The target is a redoxin domain-containing protein from Archaea.

Target sequence: MALRIGQKVPDFALPDSDGKALSLDELTEQGSLLIAFFPFAFSGTCDKEMCTFRDGFGTLESSGSRLVGISVDSVYSLRAFSQTYGLQFPLLSDFNKKVTKLYGVLQDPWVGLSYKGVAKRSVFLVDKKGILRYRWVTDVPSEEPPYPEVMRAVQKLSP

Starting minibinder: DDYDARLAREARALLERYGRREVLRMVERAQARFRAAPDADSEENRAIQGRLIGVLFALRNGGGSEDDDMFLAELMEVLYDAQN

Structure prediction before any mutation:
């Protein structure tokens, strides 16, 4: 069931690419959190998405928002991805797909692949109280987030 | 979790049978095959290639441990997907 605007989002604590567990509470303690789910590291479209977020990262921070990427990749694959593209924000591993399922963005089966489940490309903006303020989800693997719309949503929540 | 643990056991058996060096070569051969495929630029093929890159990085740089179920499970998932 899709999360609704105004709903408290599911909690999580997930390892980042260095193996350090980061929780929703920690990530929202000082402001809003932009969560970008993506299917796989190194998949072309995910590379463009993460680089676009990387290039806009300073604007996100000045607007009072933190950014995390979440995928079902292992911490090892996410570390390689982060190092390859110089990502300055955490990538979190949902290897067991539990958080992806709780957010209603698990795609199983993935289009044209034989393995179980990945995250649909999606963006969730969560305020410091854990309340969902913006949601974008696509079923189209090659569709990128609407970055200007996402940034406007972040700026509306500026402290 | 049962899924991760099962894949990790399979990966351990593979590593015991062939050794880390040969498993690395298996992944490298898979990468070469997917790069050369007529549909190399499809979202499906790119997803497989991305997972191969991650696993190769861990295998080559000594990052993945044979005691790490997450590493082993990912290795096995990638090898299954590469068998198309």
């Amino acid at each position: 069931m899709a999360l609704r605007i105004g709903q408290k989002v599911p909690d999580f604590a997930l390892p980042d690419s260095d193996g350090k567990a980061l929780s929703l509470d920690e990530l929202t303690e000082q402001g809003s959190l932009l969560i970008a789910f993506f299917p796989f590291a190194f998949s072309g479209t995910c590379d463009k998405e993460m680089c676009t977020f990387r290039d806009g990262f300073g604007t996100l921070e000045s607007s009072g928002s933190r950014l995390v990427g979440i995928s079902v990749d292992s911490v090892y694959s996410l570390r390689a991805f982060s190092q390859t593209y110089g990502l300055q924000f955490p990538l979190l591993s949902d290897f067991n797909k539990k958080v992806t399922k709780l957010y209603g963005v698990l795609q199983d089966p993935w289009v044209g692949l034989s393995y179980k489940g990945v995250a649909k490309r999606s963006v969730f903006l969560v305020d410091k109280k854990g309340i969902l303020r913006y949601r974008w989800v696509t079923d189209v693997p090659s569709e990128e987030p609407p970055y200007p719309e996402v940034m406007r949503a972040v700026q509306k929540l500026s402290p | 979790d049962d899924y991760d643990a099962r894949l990790a056991r399979e990966a351990r058996a593979l590593l015991e049978r062939y050794g880390r060096r040969e498993v690395l070569r298996m992944v490298e051969r898979a990468q070469a095959r997917f790069r050369a495929a007529p549909d190399a630029d499809s979202e499906e093929n790119r997803a497989i290639q991305g997972r191969l890159i991650g696993v190769l990085f861990a295998l080559r740089n000594g990052g993945g441990s044979e005691d790490d179920d997450m590493f082993l499970a990912e290795l096995m998932e990638v090898l299954y997907d590469a068998q198309n």

All structures here are computer models, and the effects on binding are predicted from them, not measured.

Round 1 makes the changes F57R/D68E, and predicted binding is reduced. In the starting binder, Phe57 rests against target Ala80, while loop residue Asp68 hydrogen-bonds to target Tyr76. The variant cannot be placed reliably, so we cannot tell which change is responsible. The starting design remains the current lead.

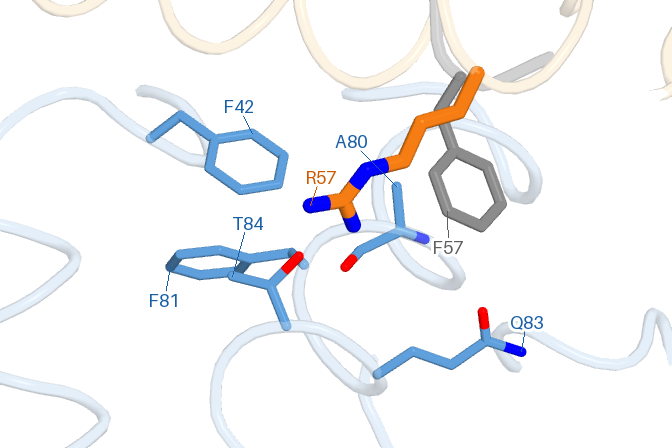
F57R laid onto the earlier pose near target Ala80 and Gln83, with the old side chain gray, the new one orange and target residues blue. Throughout, dashed lines are the polar contacts of just the one model drawn; the text follows the consensus of the predictions, so the two can differ.

Round 2 tries E43D, which leaves predicted affinity about the same. On the binder's third helix, Glu43 lies against target Pro141, whereas the shorter aspartate only grazes target Trp110. The proline contact seems to be worth little. The change is not kept.

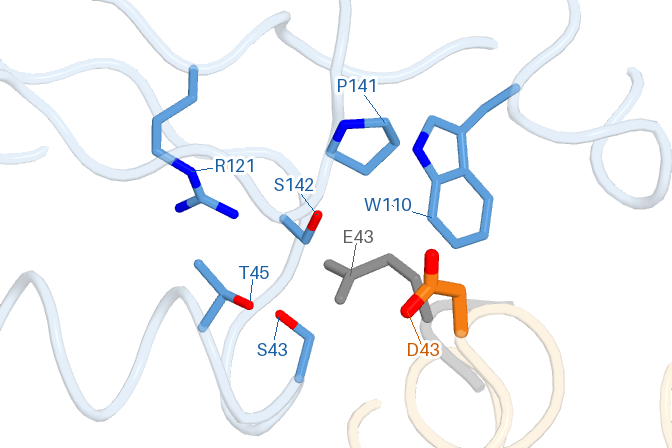
E43D near target Trp110 and Pro141.

With E43L/G54L, round 3 underperforms in silico. Binder Glu43 had touched target Pro141, and binder Gly54 had brushed target Phe42 and Ser77. Leucine may not fit where the glycine was, but the variant has no dependable pose, and neither change is isolated.

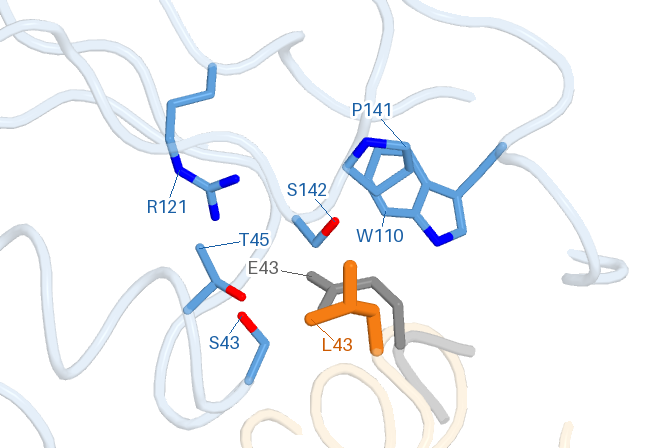
E43L laid onto the earlier pose, near target Trp110 and Pro141.

Round 4, E74D, leaves predicted binding essentially unchanged. Glu74, on the binder's fourth helix, hydrogen-bonds to target Ser74 and Ser77. Aspartate keeps a bond to Ser74 and the contact with target Phe95, so a shorter acid apparently serves. The current lead retains glutamate.

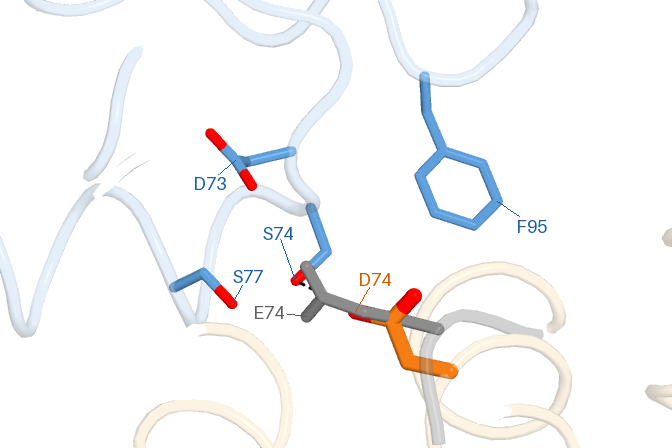
E74D beside target Ser74, Ser77 and Phe95.

Round 5 pairs E44L/D81I, and the modelled interface holds level. Binder Leu44 touches target Leu113 as the glutamate did. Binder Ile81 gives up the aspartate's hydrogen bond to target Ser114 and its contact with target Tyr115, which suggests these are dispensable. Neither change is adopted.

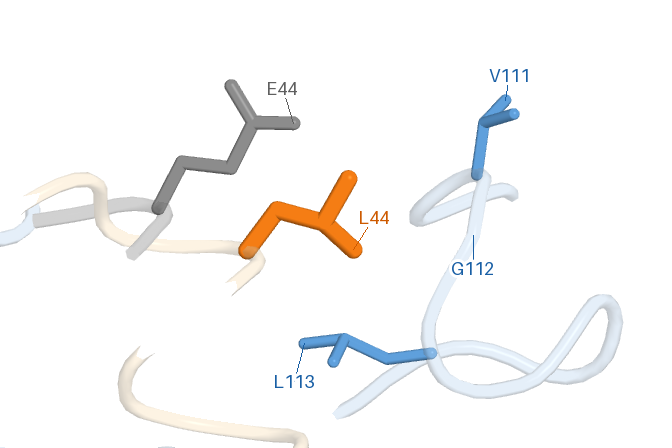
E44L beside target Val111, Gly112 and Leu113.

In round 6, E74H is expected to give a weaker binder. No trustworthy pose emerges to show what replaces the glutamate's bonds to target Ser74 and Ser77. Plausibly, a rigid imidazole ring meets these hydroxyls less well than a carboxylate does.

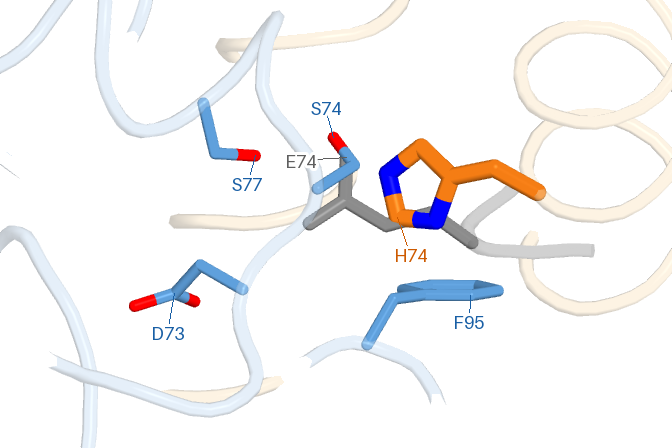
E74H with target Asp73, Ser74, Ser77 and Phe95.

Round 7 introduces A73R, and predicted affinity increases. Binder Ala73, on the fourth helix, already touches target Phe95. Arginine keeps that contact and reaches far enough to hydrogen-bond to target Asn96. The gain could come from this bond or from a longer side chain covering more of the aromatic ring, though contacts also shift elsewhere. This variant becomes the current lead.

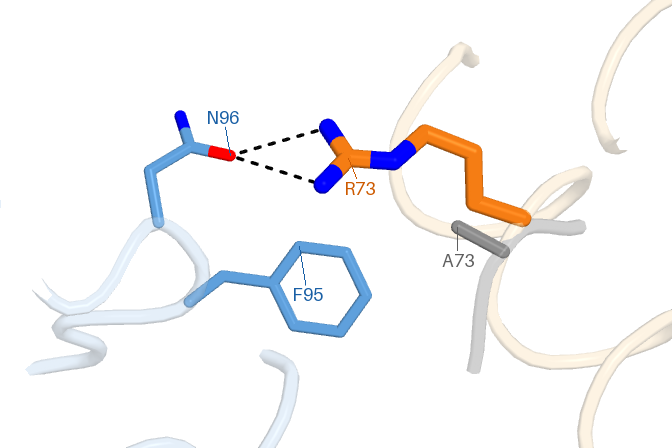
A73R beside target Phe95 and Asn96.

Round 8 adds F57Q/E77R, and the modelled interface improves. Binder Phe57 had rested on target Arg79, Ala80 and Gln83, while glutamine only skims the last two. Binder Arg77 settles against target Phe95, which the glutamate hardly reached. Elsewhere, binder Arg46 gains a salt bridge to target Asp47. An aromatic face generally suits arginine better than glutamate, but the credit cannot be divided between the changes. Both are carried forward.

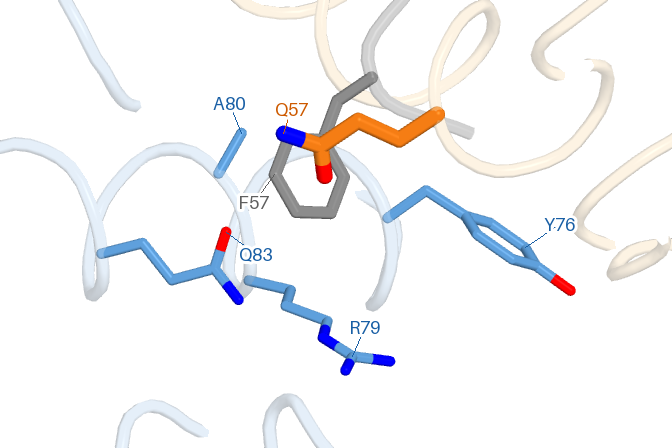
F57Q near target Arg79, Ala80 and Gln83.

Round 9 combines E43D/A47I and outperforms the current lead in silico by a wide margin. On the third helix, binder Ala47 touched target Phe40, and the larger, branched isoleucine spans both Phe40 and target Ser43. Binder Asp43 keeps the contact with Ser43 that the glutamate had acquired, and adds a hydrogen bond to the backbone of target Gly44. Binder Arg46 also gains a bond to target Tyr85.

Since E43D alone was neutral, fuller hydrophobic packing by the isoleucine is a tempting explanation. That test used a different background, however, so the aspartate may contribute here. Both changes enter the current lead.

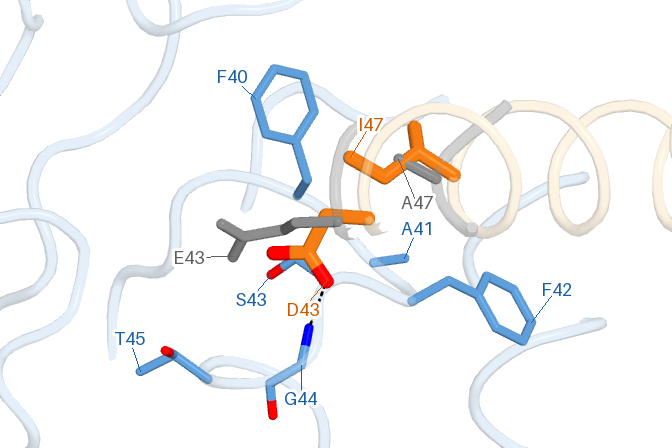
A47I and E43D beside target Phe40, Ser43 and Gly44.

Round 10 tests R51A/G63S, with no appreciable shift in predicted affinity. Binder Arg51 began with a salt bridge to target Asp73, but by now it only brushes the target, as does the alanine. Binder position 63, in a loop, makes no lasting contact as either residue. There seems little to gain or lose, and the pair is set aside.

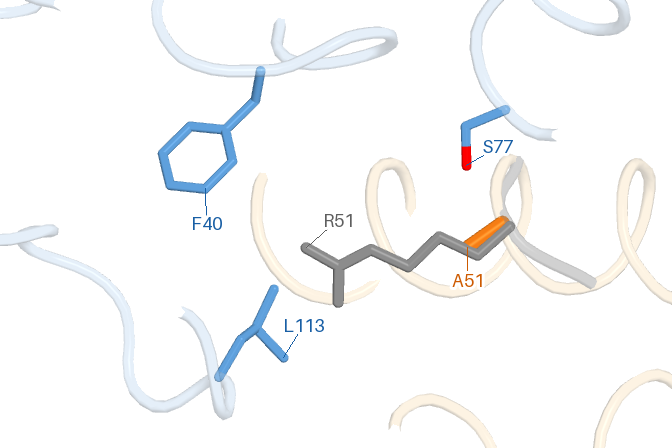
R51A near target Phe40, Ser77 and Leu113.

With F71V/E74L in round 11, predicted binding is sharply reduced. Binder Phe71 had lain against target Tyr76, and binder Glu74 had bonded to target Ser74 and Ser77. Valine offers less surface, and the leucine side chain cannot hydrogen-bond. Either loss could matter, and the variant yields no reliable pose to inspect.

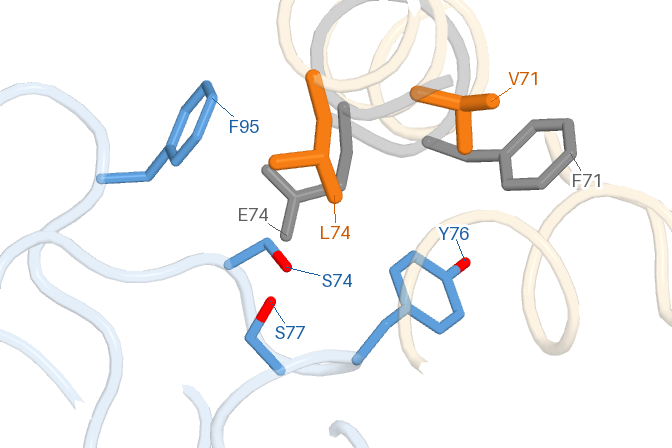
E74L and F71V with target Ser74, Tyr76 and Ser77.

Round 12 makes the single change M70E, and the modelled interface deteriorates greatly. Binder Met70, on the fourth helix, nestles among target Ser74, Val75, Tyr76 and Phe95. Glutamate loses the tyrosine contact but gains hydrogen bonds to target Ser93 and the Val75 backbone. These probably fail to repay the cost of stripping water from a charge in a largely nonpolar site. Extra hydrogen bonds do not guarantee a better design.

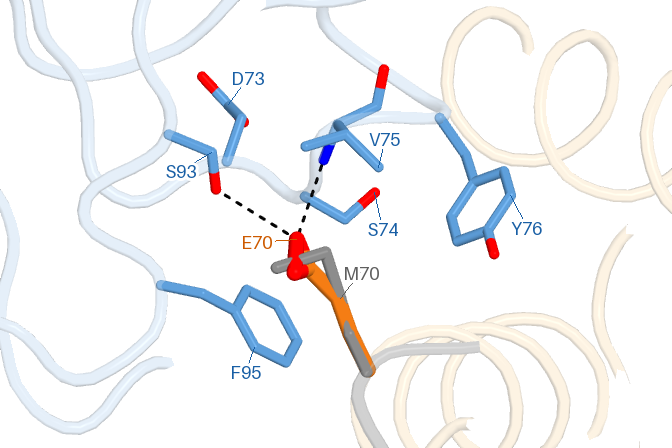
M70E among target Val75, Tyr76, Ser93 and Phe95.

Round 13, F34L/R73I, performs on a par with the current lead in silico. Binder position 34, on the second helix, has no steady hold on the target before or after. Binder Ile73 keeps the contact with target Phe95 but loses the bond to target Asn96. This hints that arginine's advantage over alanine owes more to covering the ring than to that bond. The changes are not retained.

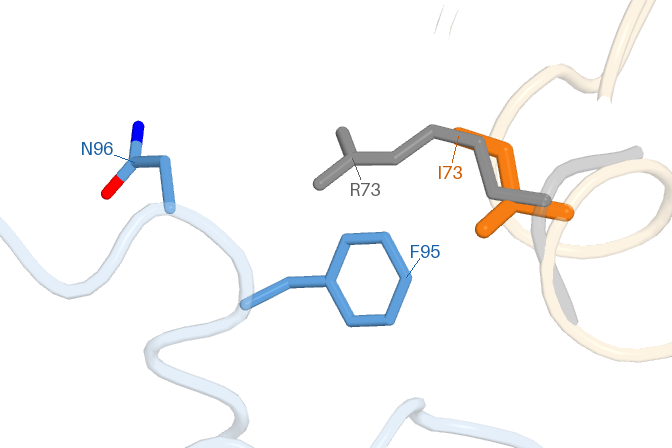
R73I beside target Phe95 and Asn96.

In round 14, G54Y is expected to make a much weaker binder. Binder Gly54 lies just within reach of target Tyr76 and Ala80, and the variant finds no convincing placement. The third helix likely passes too close to the target here to admit a large side chain, which would also fit the result of E43L/G54L.

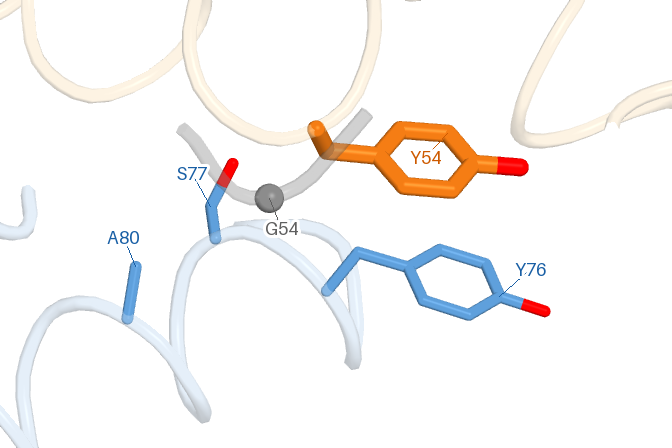
G54Y near target Tyr76, Ser77 and Ala80.

Round 15 brings I48W/E74R, and predicted affinity decreases steeply. Binder Ile48 had no stable contact, whereas binder Glu74 held target Ser74 and Ser77. The new pose is too uncertain to read. Losing the acid would fit the other results at position 74, but the bulky tryptophan may share the blame.

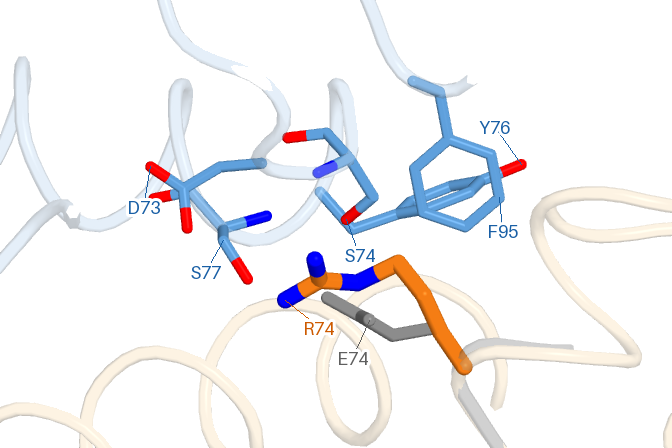
E74R laid onto the earlier pose, near target Asp73, Ser74 and Ser77.

Round 16 tries R46E/I47A, which underperforms heavily in silico. Binder Arg46 had formed a salt bridge with target Asp47 and hydrogen bonds to target Tyr85 and the Phe42 backbone. Glutamate loses these and puts a negative charge beside that aspartate. Binder Ala47 still touches target Phe40 and gains a backbone bond to target Phe42, but no longer reaches target Ser43. Repulsion and poorer packing may both contribute.

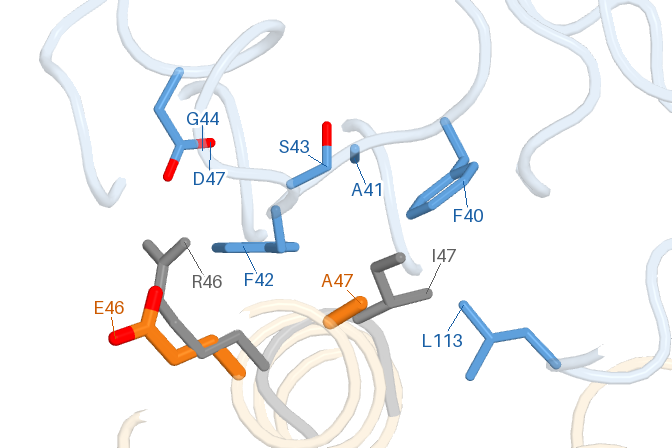
I47A and R46E with target Phe40, Phe42, Ser43 and Asp47.

The best design overall is the one from round 9, which carries E43D/A47I/F57Q/A73R/E77R and is predicted to bind far better than the start.

Final sequence: DDYDARLAREARALLERYGRREVLRMVERAQARFRAAPDADSDENRIIQGRLIGVLQALRNGGGSEDDDMFLRELMRVLYDAQN

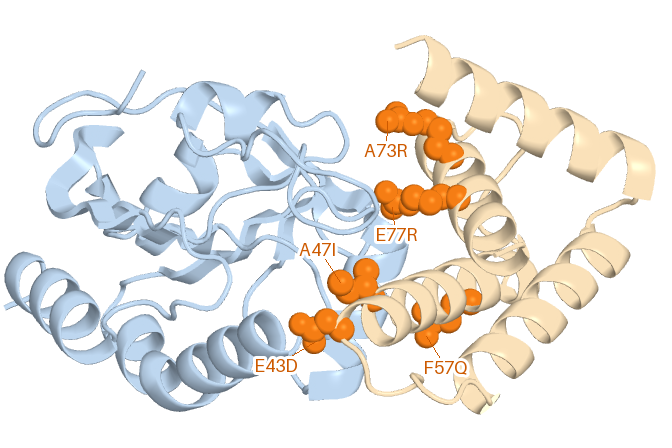
The final complex, with the target pale blue, the binder pale orange and the side chains that differ from the start as orange spheres.

The predictions favor a binder that meets this target with two helices. On the third helix, they favor arginine at 46 opposite target Asp47, a branched hydrophobic residue at 47 against target Phe40 and Ser43, and glycine at the close approach of position 54. Binder Asp43 bonds to the backbone of target Gly44, and binder Gln57 to target Gln83, although the benefit of each alone is unproven.

On the fourth helix, they favor nonpolar side chains at 70 and 71, here methionine and phenylalanine, against the target patch of Val75, Tyr76 and Phe95. Position 74 does best with an acid facing the target's serines. Position 73 prefers something larger than alanine over Phe95, and arginine at 77 may help too.

Binder positions 34, 44, 51, 63 and 81 appear tolerant of the changes tried. The clearest things to avoid are a negative charge at 70, bulk at 54 and loss of the acid at 74, along with reversing the charge at 46 while shrinking residue 47.